# A nanobody against a gammaproteobacterial immunity protein

The target is an immunity protein from Gammaproteobacteria, or possibly one domain of it. Its binding site is mostly helical, with a strand and loop residues completing the surface.

Target sequence: MIDFKAMIEKERVYDVVSFFAGCTKGIGYPQLDNFFVRYRFNVVSNGELSKVFDEMLRDGVVNFGNKMLVIKGPNWKEPKFVTEKKYGIS

Starting nanobody (VHH) sequence: QVQLVESGGGLVQPGGSLRLSCAASGFILSNYYMTWVRQAPGKGPEWIAVISAYTILYRTDSTKGRFTISRDNAKNTLYLQMTSLKPEDTALYYCAKINVETNDFDYRGPGTQVTVSS

Predicted complex (target, then binder):
Amino acid sequence: MIDFKAMIEKERVYDVVSFFAGCTKGIGYPQLDNFFVRYRFNVVSNGELSKVFDEMLRDGVVNFGNKMLVIKGPNWKEPKFVTEKKYGIS
Amino acid sequence: QVQLVESGGGLVQPGGSLRLSCAASGFILSNYYMTWVRQAPGKGPEWIAVISAYTILYRTDSTKGRFTISRDNAKNTLYLQMTSLKPEDTALYYCAKINVETNDFDYRGPGTQVTVSS
């Protein structure tokens, strides 16, 4: 089981967004936002999530599909904590 | 019993303005992710704007700068303020409650028609 609370609290916003974009089906942006609301609200309330996501979109790290779906972009790279299998990632 | 009922559509001239309303009952609208969606004949549905309990989640669109999502918590009502309307904005507009786990809708309204024509 992935420890989303620990992952979201401890990792950079950029790397958390990269993790979710790299999931098999990606993630809807409302669900991504809600993960941060649940575990790290200040990142939502201070505008950091929005700013980081917009930069990642501009840089081709993520893509934005129908229904605000967040998926890998052409410049996507696996976050180090995923490679290291932290937080219960297999 | 959950209901979403839109109103405020109609015929409007190009360049005009319109405010759509979506009255919600059976749940507290401000606790959820809500969206306005439009669908023109022969086209797929287009998510126009999303609002959460905390902020407007606004990602891109042909309507950026012209359409604004908002809500009035006391009236349990969602709004879409439309300005600088164009013929291509002609569509059925409906509001919906997003299920964040599925990225789909728990509930949607029947919609209100907006027609932009001379």

Residues are numbered sequentially along each chain, not by an antibody scheme. All structures and binding outcomes here come from a model, and none has been measured.

In the starting complex, binder Y33 in CDR1 lies against target P30, D33 and N34. From CDR2, binder Y54 covers target V37 and F41, while binder L57 meets target Y29 and D33. CDR3 reaches target G28, P30, Q31, N34 and K67, and framework residues W47 and V50 rest on target M68. Each mutant of the binder is made from the best design so far and compared with it.

## CDR1 and CDR2 on the helical face

With Y33H+S52P, the binder is predicted to hold the target far less tightly. Binder Y33 normally hydrogen-bonds to target D33 and the backbone of N34, while binder S52 only grazes D33. The mutant has no reliable placement, so the effect of a shorter ring cannot be separated from that of a proline constraining CDR2.

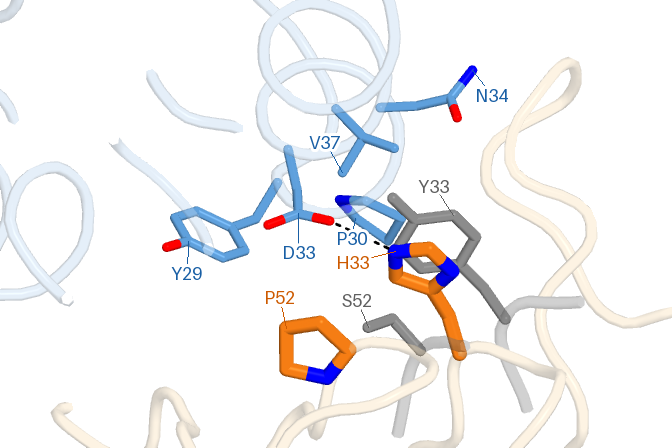
Y33H+S52P is shown near target P30, D33 and N34, with old side chains in gray, new ones in orange and target residues in blue. These views use one predicted model apiece and draw its polar contacts as dashes; the text counts only contacts that most of the models share.

The binder is changed by Y54S+Y58D, and the predicted result is enhanced binding. The serine keeps contact with target F41 but gives up V37, and binder position 58 has no lasting contact in either form. Binder T55 now packs against and hydrogen-bonds to target D33, while binder L57 trades D33 for target F64. A smaller residue at 54 may let the loop settle differently, though neither mutation is tested alone. Both are carried forward.

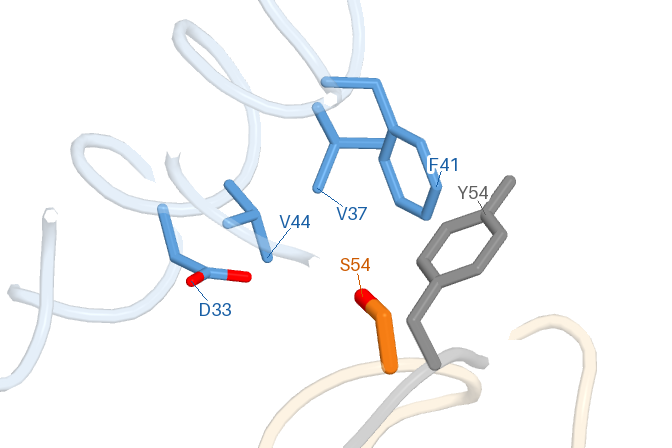
Y54S is shown with target D33, V37, F41 and V44.

## The CDR loops around target P30

By the model's reckoning, Y33F+N103D is a far weaker binder than the best design so far. Phenylalanine lacks the hydrogen-bonding hydroxyl of binder Y33. Binder N103 lies on target G28 and bonds to the backbone of K67, and aspartate could not replace its amide as a donor. Either loss could matter, but there is no trustworthy complex to inspect.

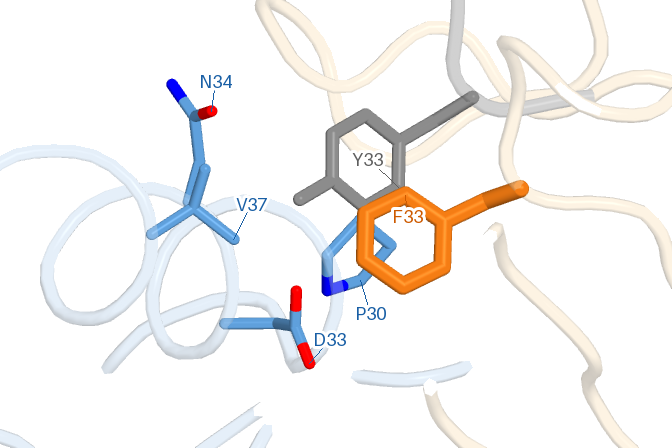
Y33F is shown with target P30, D33, N34 and V37.

Predicted binding after D58N+V100S is much weaker. Binder V100 packs against target P30 and Q31, whereas serine keeps the P30 contact and forms backbone hydrogen bonds with Q31 and N34. Binder N58 only brushes target F64 and M68. Meanwhile, binder Y33 lets go of target N34, and binder S54 leaves target F41. The new polar contacts apparently do not repay these losses.

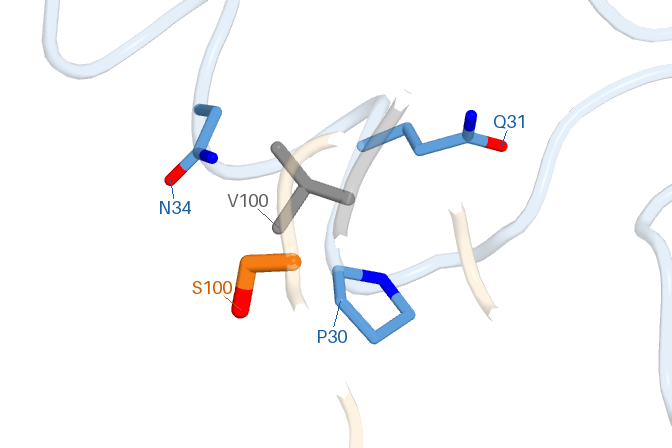
V100S is shown with target P30, Q31 and N34.

Relative to the best design so far, Y33F+S54M is predicted to leave complex formation about unchanged. Binder F33 lies on target Y29, P30 and D33 without tyrosine's hydrogen bonds, and position 54 leaves target F41 to skim V44, S45 and S50. Binder T55 switches its hydrogen bond from target D33 to S50. The hydroxyl at 33 thus seems dispensable in this shifted arrangement, although methionine may be masking a cost. Neither mutation is kept from this mutant.

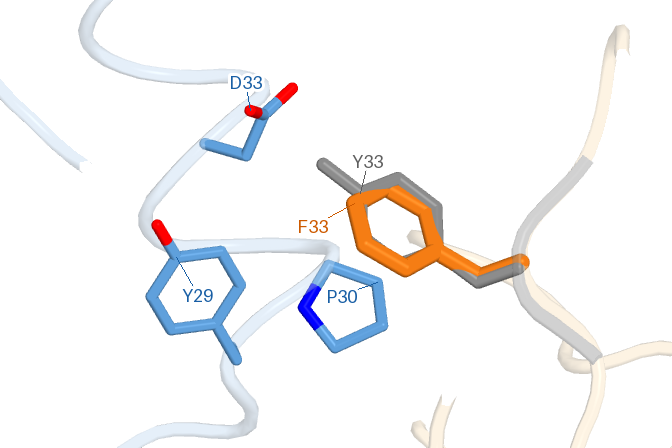
Y33F is shown with target Y29, P30 and D33, with the old binder superposed on the new pose.

The model suggests that Y33F+N103F greatly loosens binding. The pair removes the polar groups with which the binder reaches target D33 and the backbones of N34 and K67. No dependable arrangement emerges, so blaming those lost bonds remains an inference.

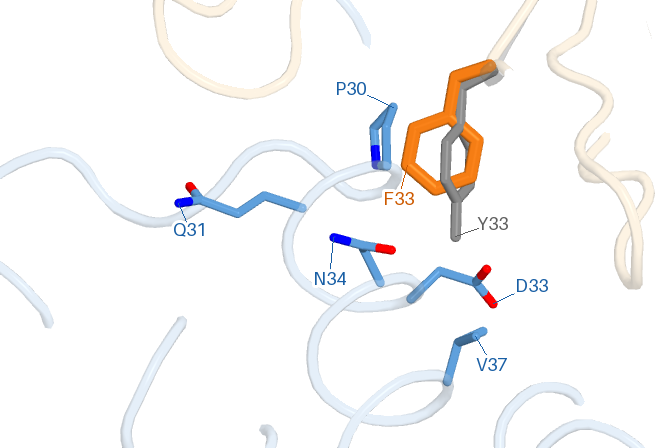
Y33F is shown near target P30, D33 and N34, with the mutant superposed on the earlier design's pose.

## CDR2 and its neighbors, from target D54 to D33

With R59N, the modeled binder holds the target less tightly. In the best design so far, binder R59 forms a salt bridge with target D54, hydrogen-bonds to S50 and leans on F64. Asparagine, short and neutral, merely grazes target M68. This single mutation points to the value of arginine's reach and charge.

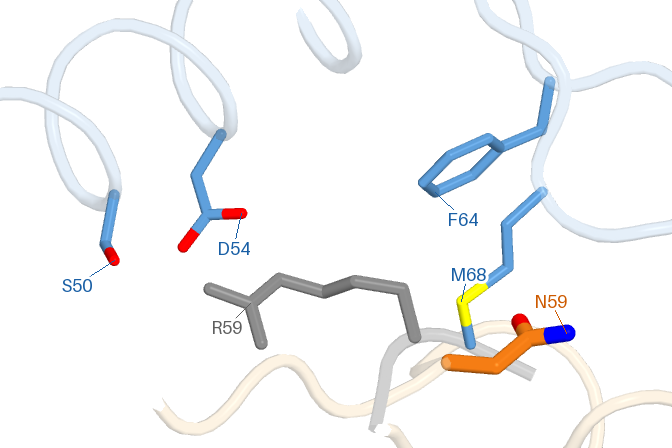
R59N is shown with target S50, D54, F64 and M68.

The binder is changed by T55H+N103Y, and the computed result is severely impaired binding. Rings replace compact polar residues that bond to target D33 and the K67 backbone. Crowding is plausible, especially where binder N103 approaches target G28, but the model cannot place this mutant with any certainty.

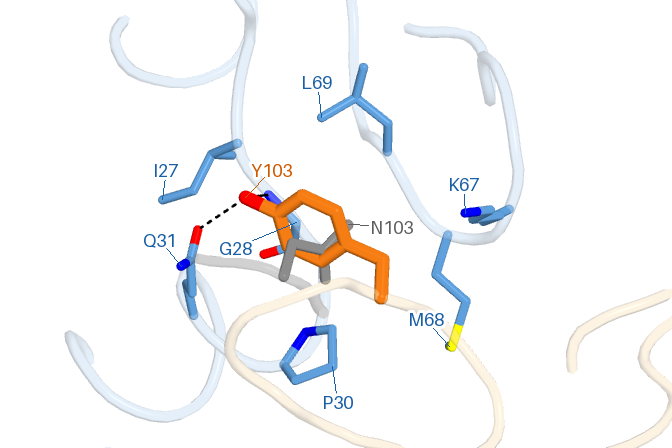
N103Y is shown near target G28, P30, K67 and M68.

By the model's reckoning, L57I is a stronger binder than the best design so far. Leucine touches target Y29, F64 and M68, while isoleucine keeps Y29 and M68 and exchanges F64 for D33. Binder R59 also gains packing against target Y29. Since the side chains are isomers, the benefit probably comes from shape, with branching nearer the backbone fitting this surface better. L57I is carried forward.

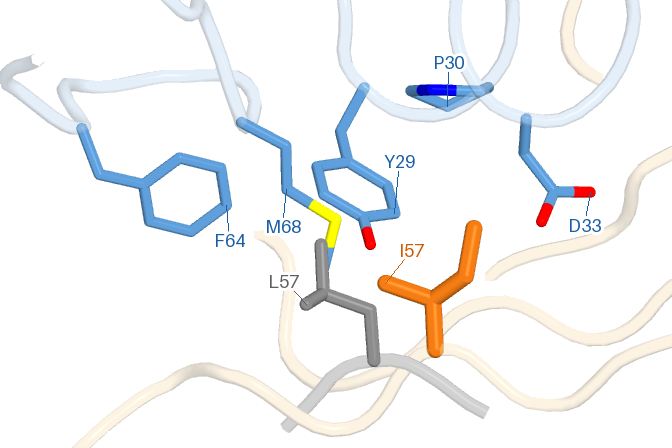
L57I is shown with target Y29, D33, F64 and M68.

Binding after Y33W+T55H is expected to be much weaker. Tryptophan lies on target Y29, P30 and D33 but makes none of tyrosine's hydrogen bonds. Histidine sits by target Y29 and S50, abandoning threonine's bond to D33. The target's carboxylate thereby loses its hydroxyl partners, a likely cost that the new packing does not cover.

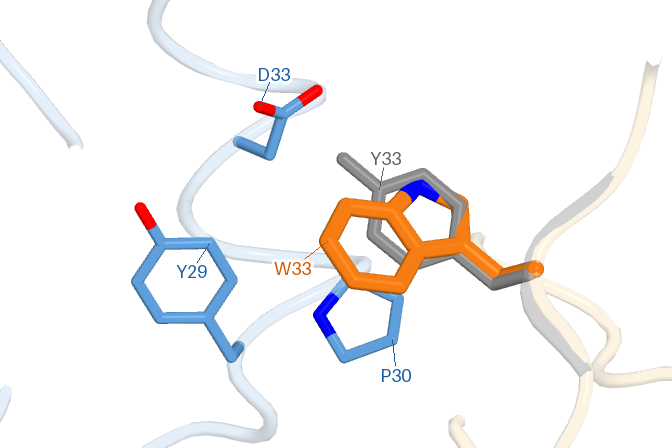
Y33W is shown with target Y29, P30 and D33, with the old binder superposed on the new pose.

## The patch at target V37 and F41

Relative to the best design so far, A53E+S54M is predicted to favor complex formation. Serine reaches only target F41, whereas methionine spans V37 and F41, a nonpolar patch suited to a flexible hydrophobic chain. Binder position 53 makes no persistent contact before or after. Methionine offers the visible explanation, but an indirect contribution from glutamate cannot be excluded. Both mutations are carried forward.

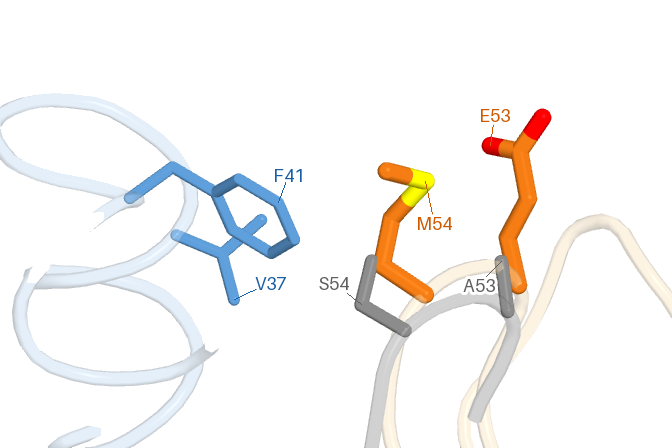
A53E+S54M is shown with target V37 and F41.

The modeled complex suggests that M54F+V100P sharply loosens binding. Phenylalanine leaves target V37 for F41, V44 and S45, and proline touches target P30 and N34 instead of P30 and Q31. Binder T55 and I57 both lose their packing on target D33 and gain contacts with target aromatics. A rigid ring may displace CDR2, or proline may distort CDR3, and the pair cannot tell these apart.

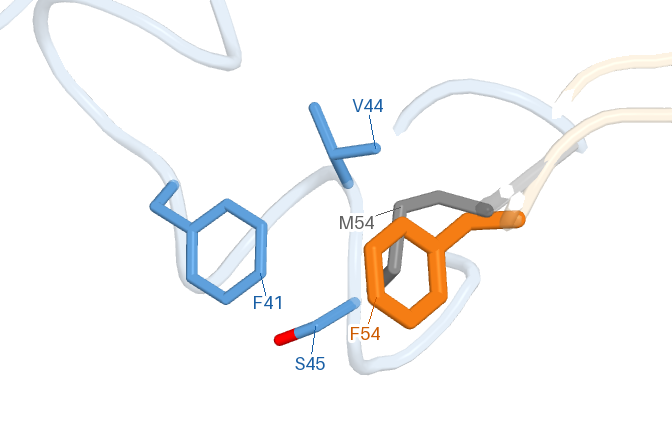
M54F is shown with target F41, V44 and S45, with the old binder superposed on the new pose.

## Target Y29 to N34 and the flanking surface

With Y33W+D104Q, the binder is predicted to bind far less tightly. Binder D104 has only a marginal contact with target K67 at this stage, while binder Y33 is closely engaged with the helix. Suspicion falls on the bulky tryptophan, but no credible complex is found, and the lost charge may also matter.

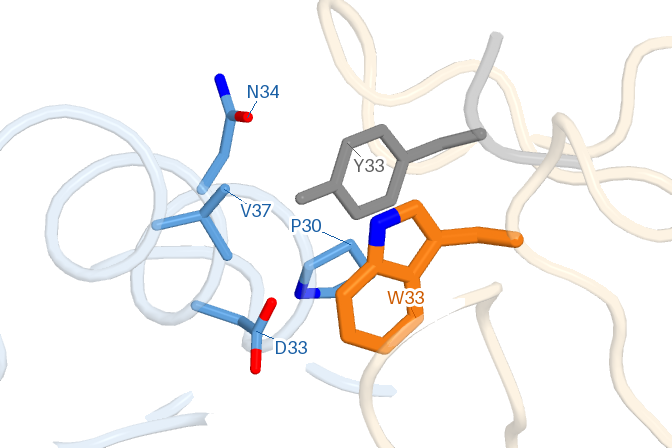
Y33W is shown with target P30, D33, N34 and V37.

The binder is changed by Y33L alone, and what follows in the model is a large loss of binding. Leucine offers neither a flat ring for target P30 nor a hydroxyl for D33 and the N34 backbone. Although the mutant's position on the target is unresolved, hydrophobic character by itself appears insufficient here.

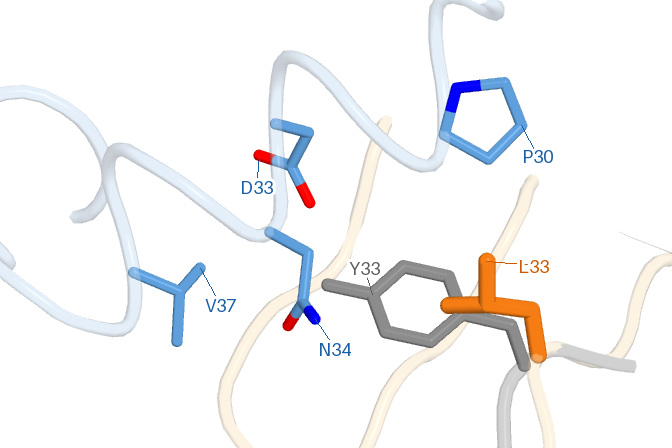
Y33L is shown with target P30, D33, N34 and V37.

By the model's reckoning, T55I+I57Y is a much weaker binder than the best design so far. Isoleucine at 55 still touches target D33 but cannot supply threonine's hydrogen bond. Tyrosine at 57 spreads over target Y29, F53, F64 and M68 and bonds to D54. However, binder R59 loses its hold on target Y29 and S50, and binder M54 slips off target V37. The larger ring may be gaining contacts at its neighbors' expense.

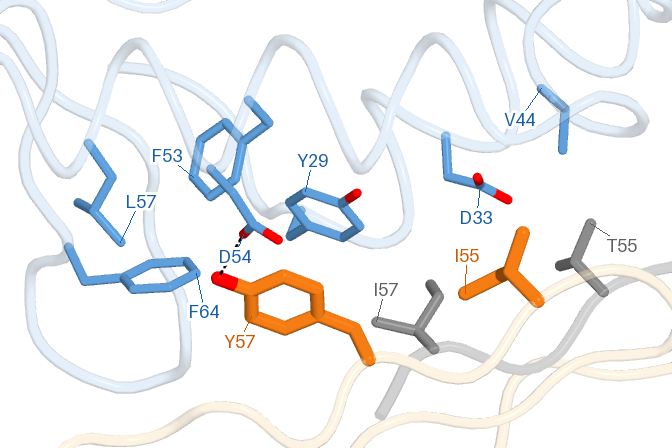
T55I+I57Y is shown near target Y29, D33, F53, D54 and F64.

Computed binding after V100H is far weaker. Valine fits against target P30 and Q31, where a larger, more polar imidazole may be hard to accommodate. The mutant yields no reliable structure to confirm this.

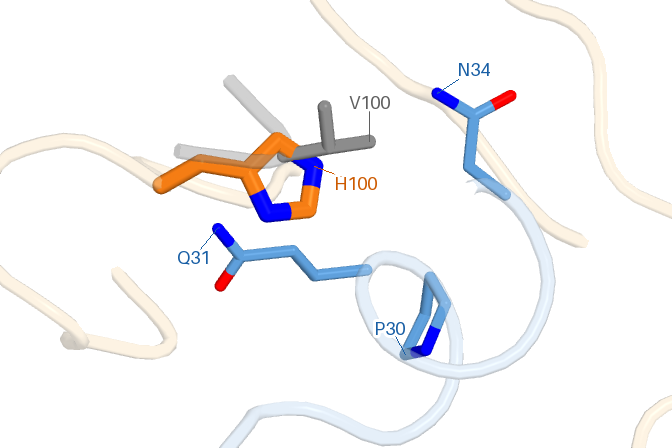
V100H is shown with target P30, Q31 and N34.

Relative to the best design so far, I57H+R59V is predicted to strongly disfavor complex formation. Histidine keeps target Y29 and M68 and adds F53 and F64, but leaves D33. Valine touches only target M68, forfeiting arginine's aromatic packing and its bonds to S50 and D54. That loss echoes R59N, though histidine may share the blame. A salt bridge gained between binder D104 and target K67 does not compensate.

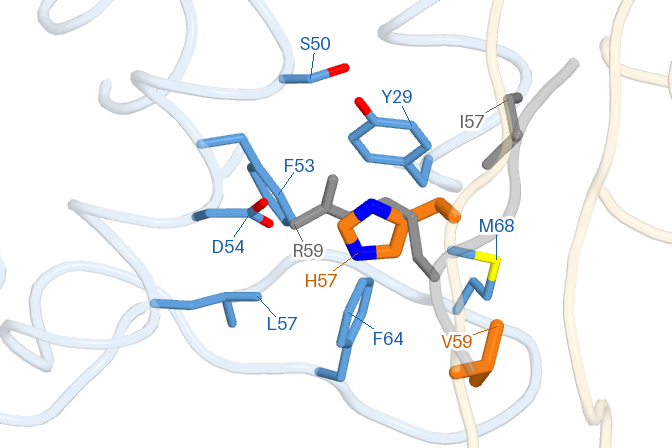
I57H+R59V is shown near target Y29, S50, F53, D54, F64 and M68.

The modeled complex suggests that V100I loosens binding. Isoleucine retains target P30 and Q31 and adds N34, and binder F105 gains target K67 and M68. In exchange, binder I57 loses target M68 and binder N103 loses target G28. These mixed changes do not clearly explain the result, but even one extra carbon may nudge CDR3 out of its fit.

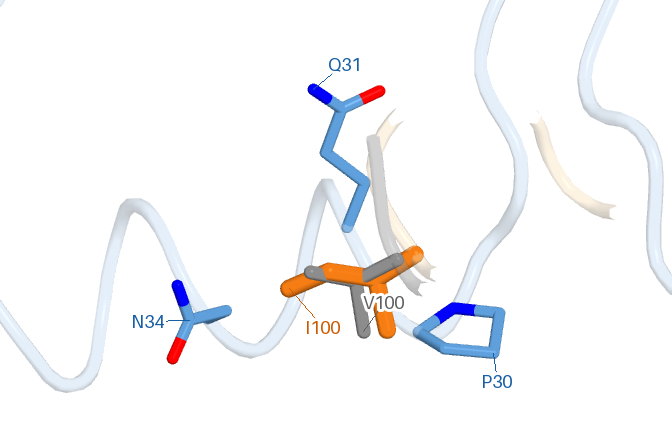
V100I is shown with target P30, Q31 and N34.

With Y33F+N103D, now made in the design carrying E53, M54 and I57, the binder is again predicted to bind far less tightly. As before, the model finds no convincing placement. The gains in CDR2 apparently cannot offset altering the groups that bond to target D33 and the N34 and K67 backbones.

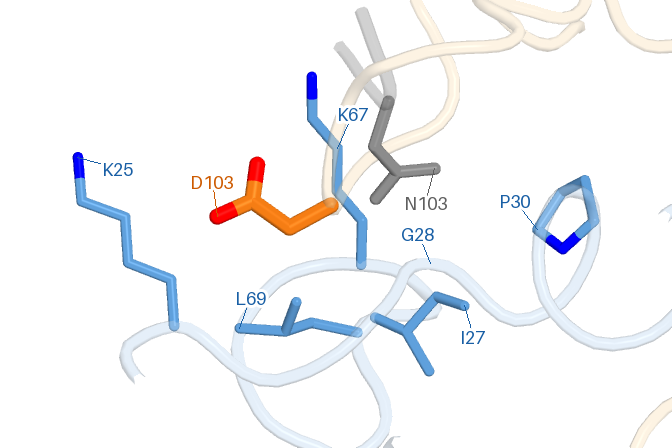
N103D is shown near target G28, P30, K67 and L69.

## The interface as a whole

The best design overall is the one reached with A53E+S54M. It differs from the start by A53E+Y54M+L57I+Y58D, all in CDR2. It is predicted to bind far better than the starting nanobody, and its interface is modeled with confidence.

Final sequence: QVQLVESGGGLVQPGGSLRLSCAASGFILSNYYMTWVRQAPGKGPEWIAVISEMTIIDRTDSTKGRFTISRDNAKNTLYLQMTSLKPEDTALYYCAKINVETNDFDYRGPGTQVTVSS

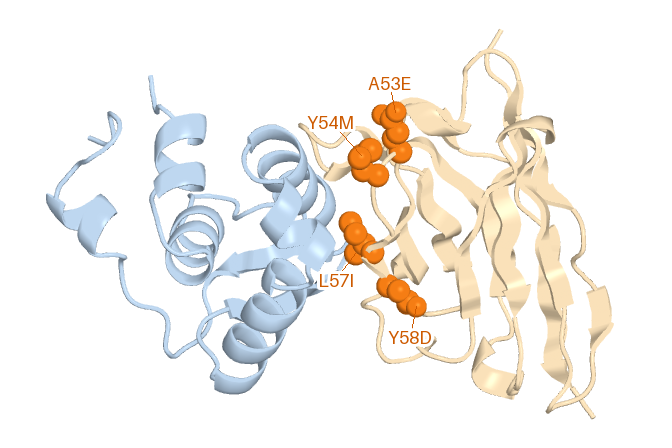
The final complex is shown with the target in pale blue, the binder in pale orange and the side chains of A53E+Y54M+L57I+Y58D as orange spheres.

The predictions favor a binder that surrounds target P30 with close packing and offers hydroxyl groups to target D33. Tyrosine at binder position 33 does both, supported by threonine at 55, isoleucine at 98 and a compact valine at 100. Nearby, they favor a flexible hydrophobic methionine at 54 for target V37 and F41, and isoleucine over leucine at 57 for target Y29, D33 and M68. A long, positive arginine at 59 serves target S50, D54 and the adjacent aromatics. A small amide at 103 meets target G28 and the K67 backbone, while binder W47 and V50, never varied, cover target M68.

The predictions most directly disfavor leucine at binder position 33, a short neutral residue at 59 and larger side chains at 100. Replacing binder T55 or N103, or putting a ring at 57, also fares poorly, though only paired mutations support this. Phenylalanine at 33 is tolerated only alongside S54M, and without net gain. Across this site, added contacts do not improve predicted binding when they displace the existing fit around target P30 and D33.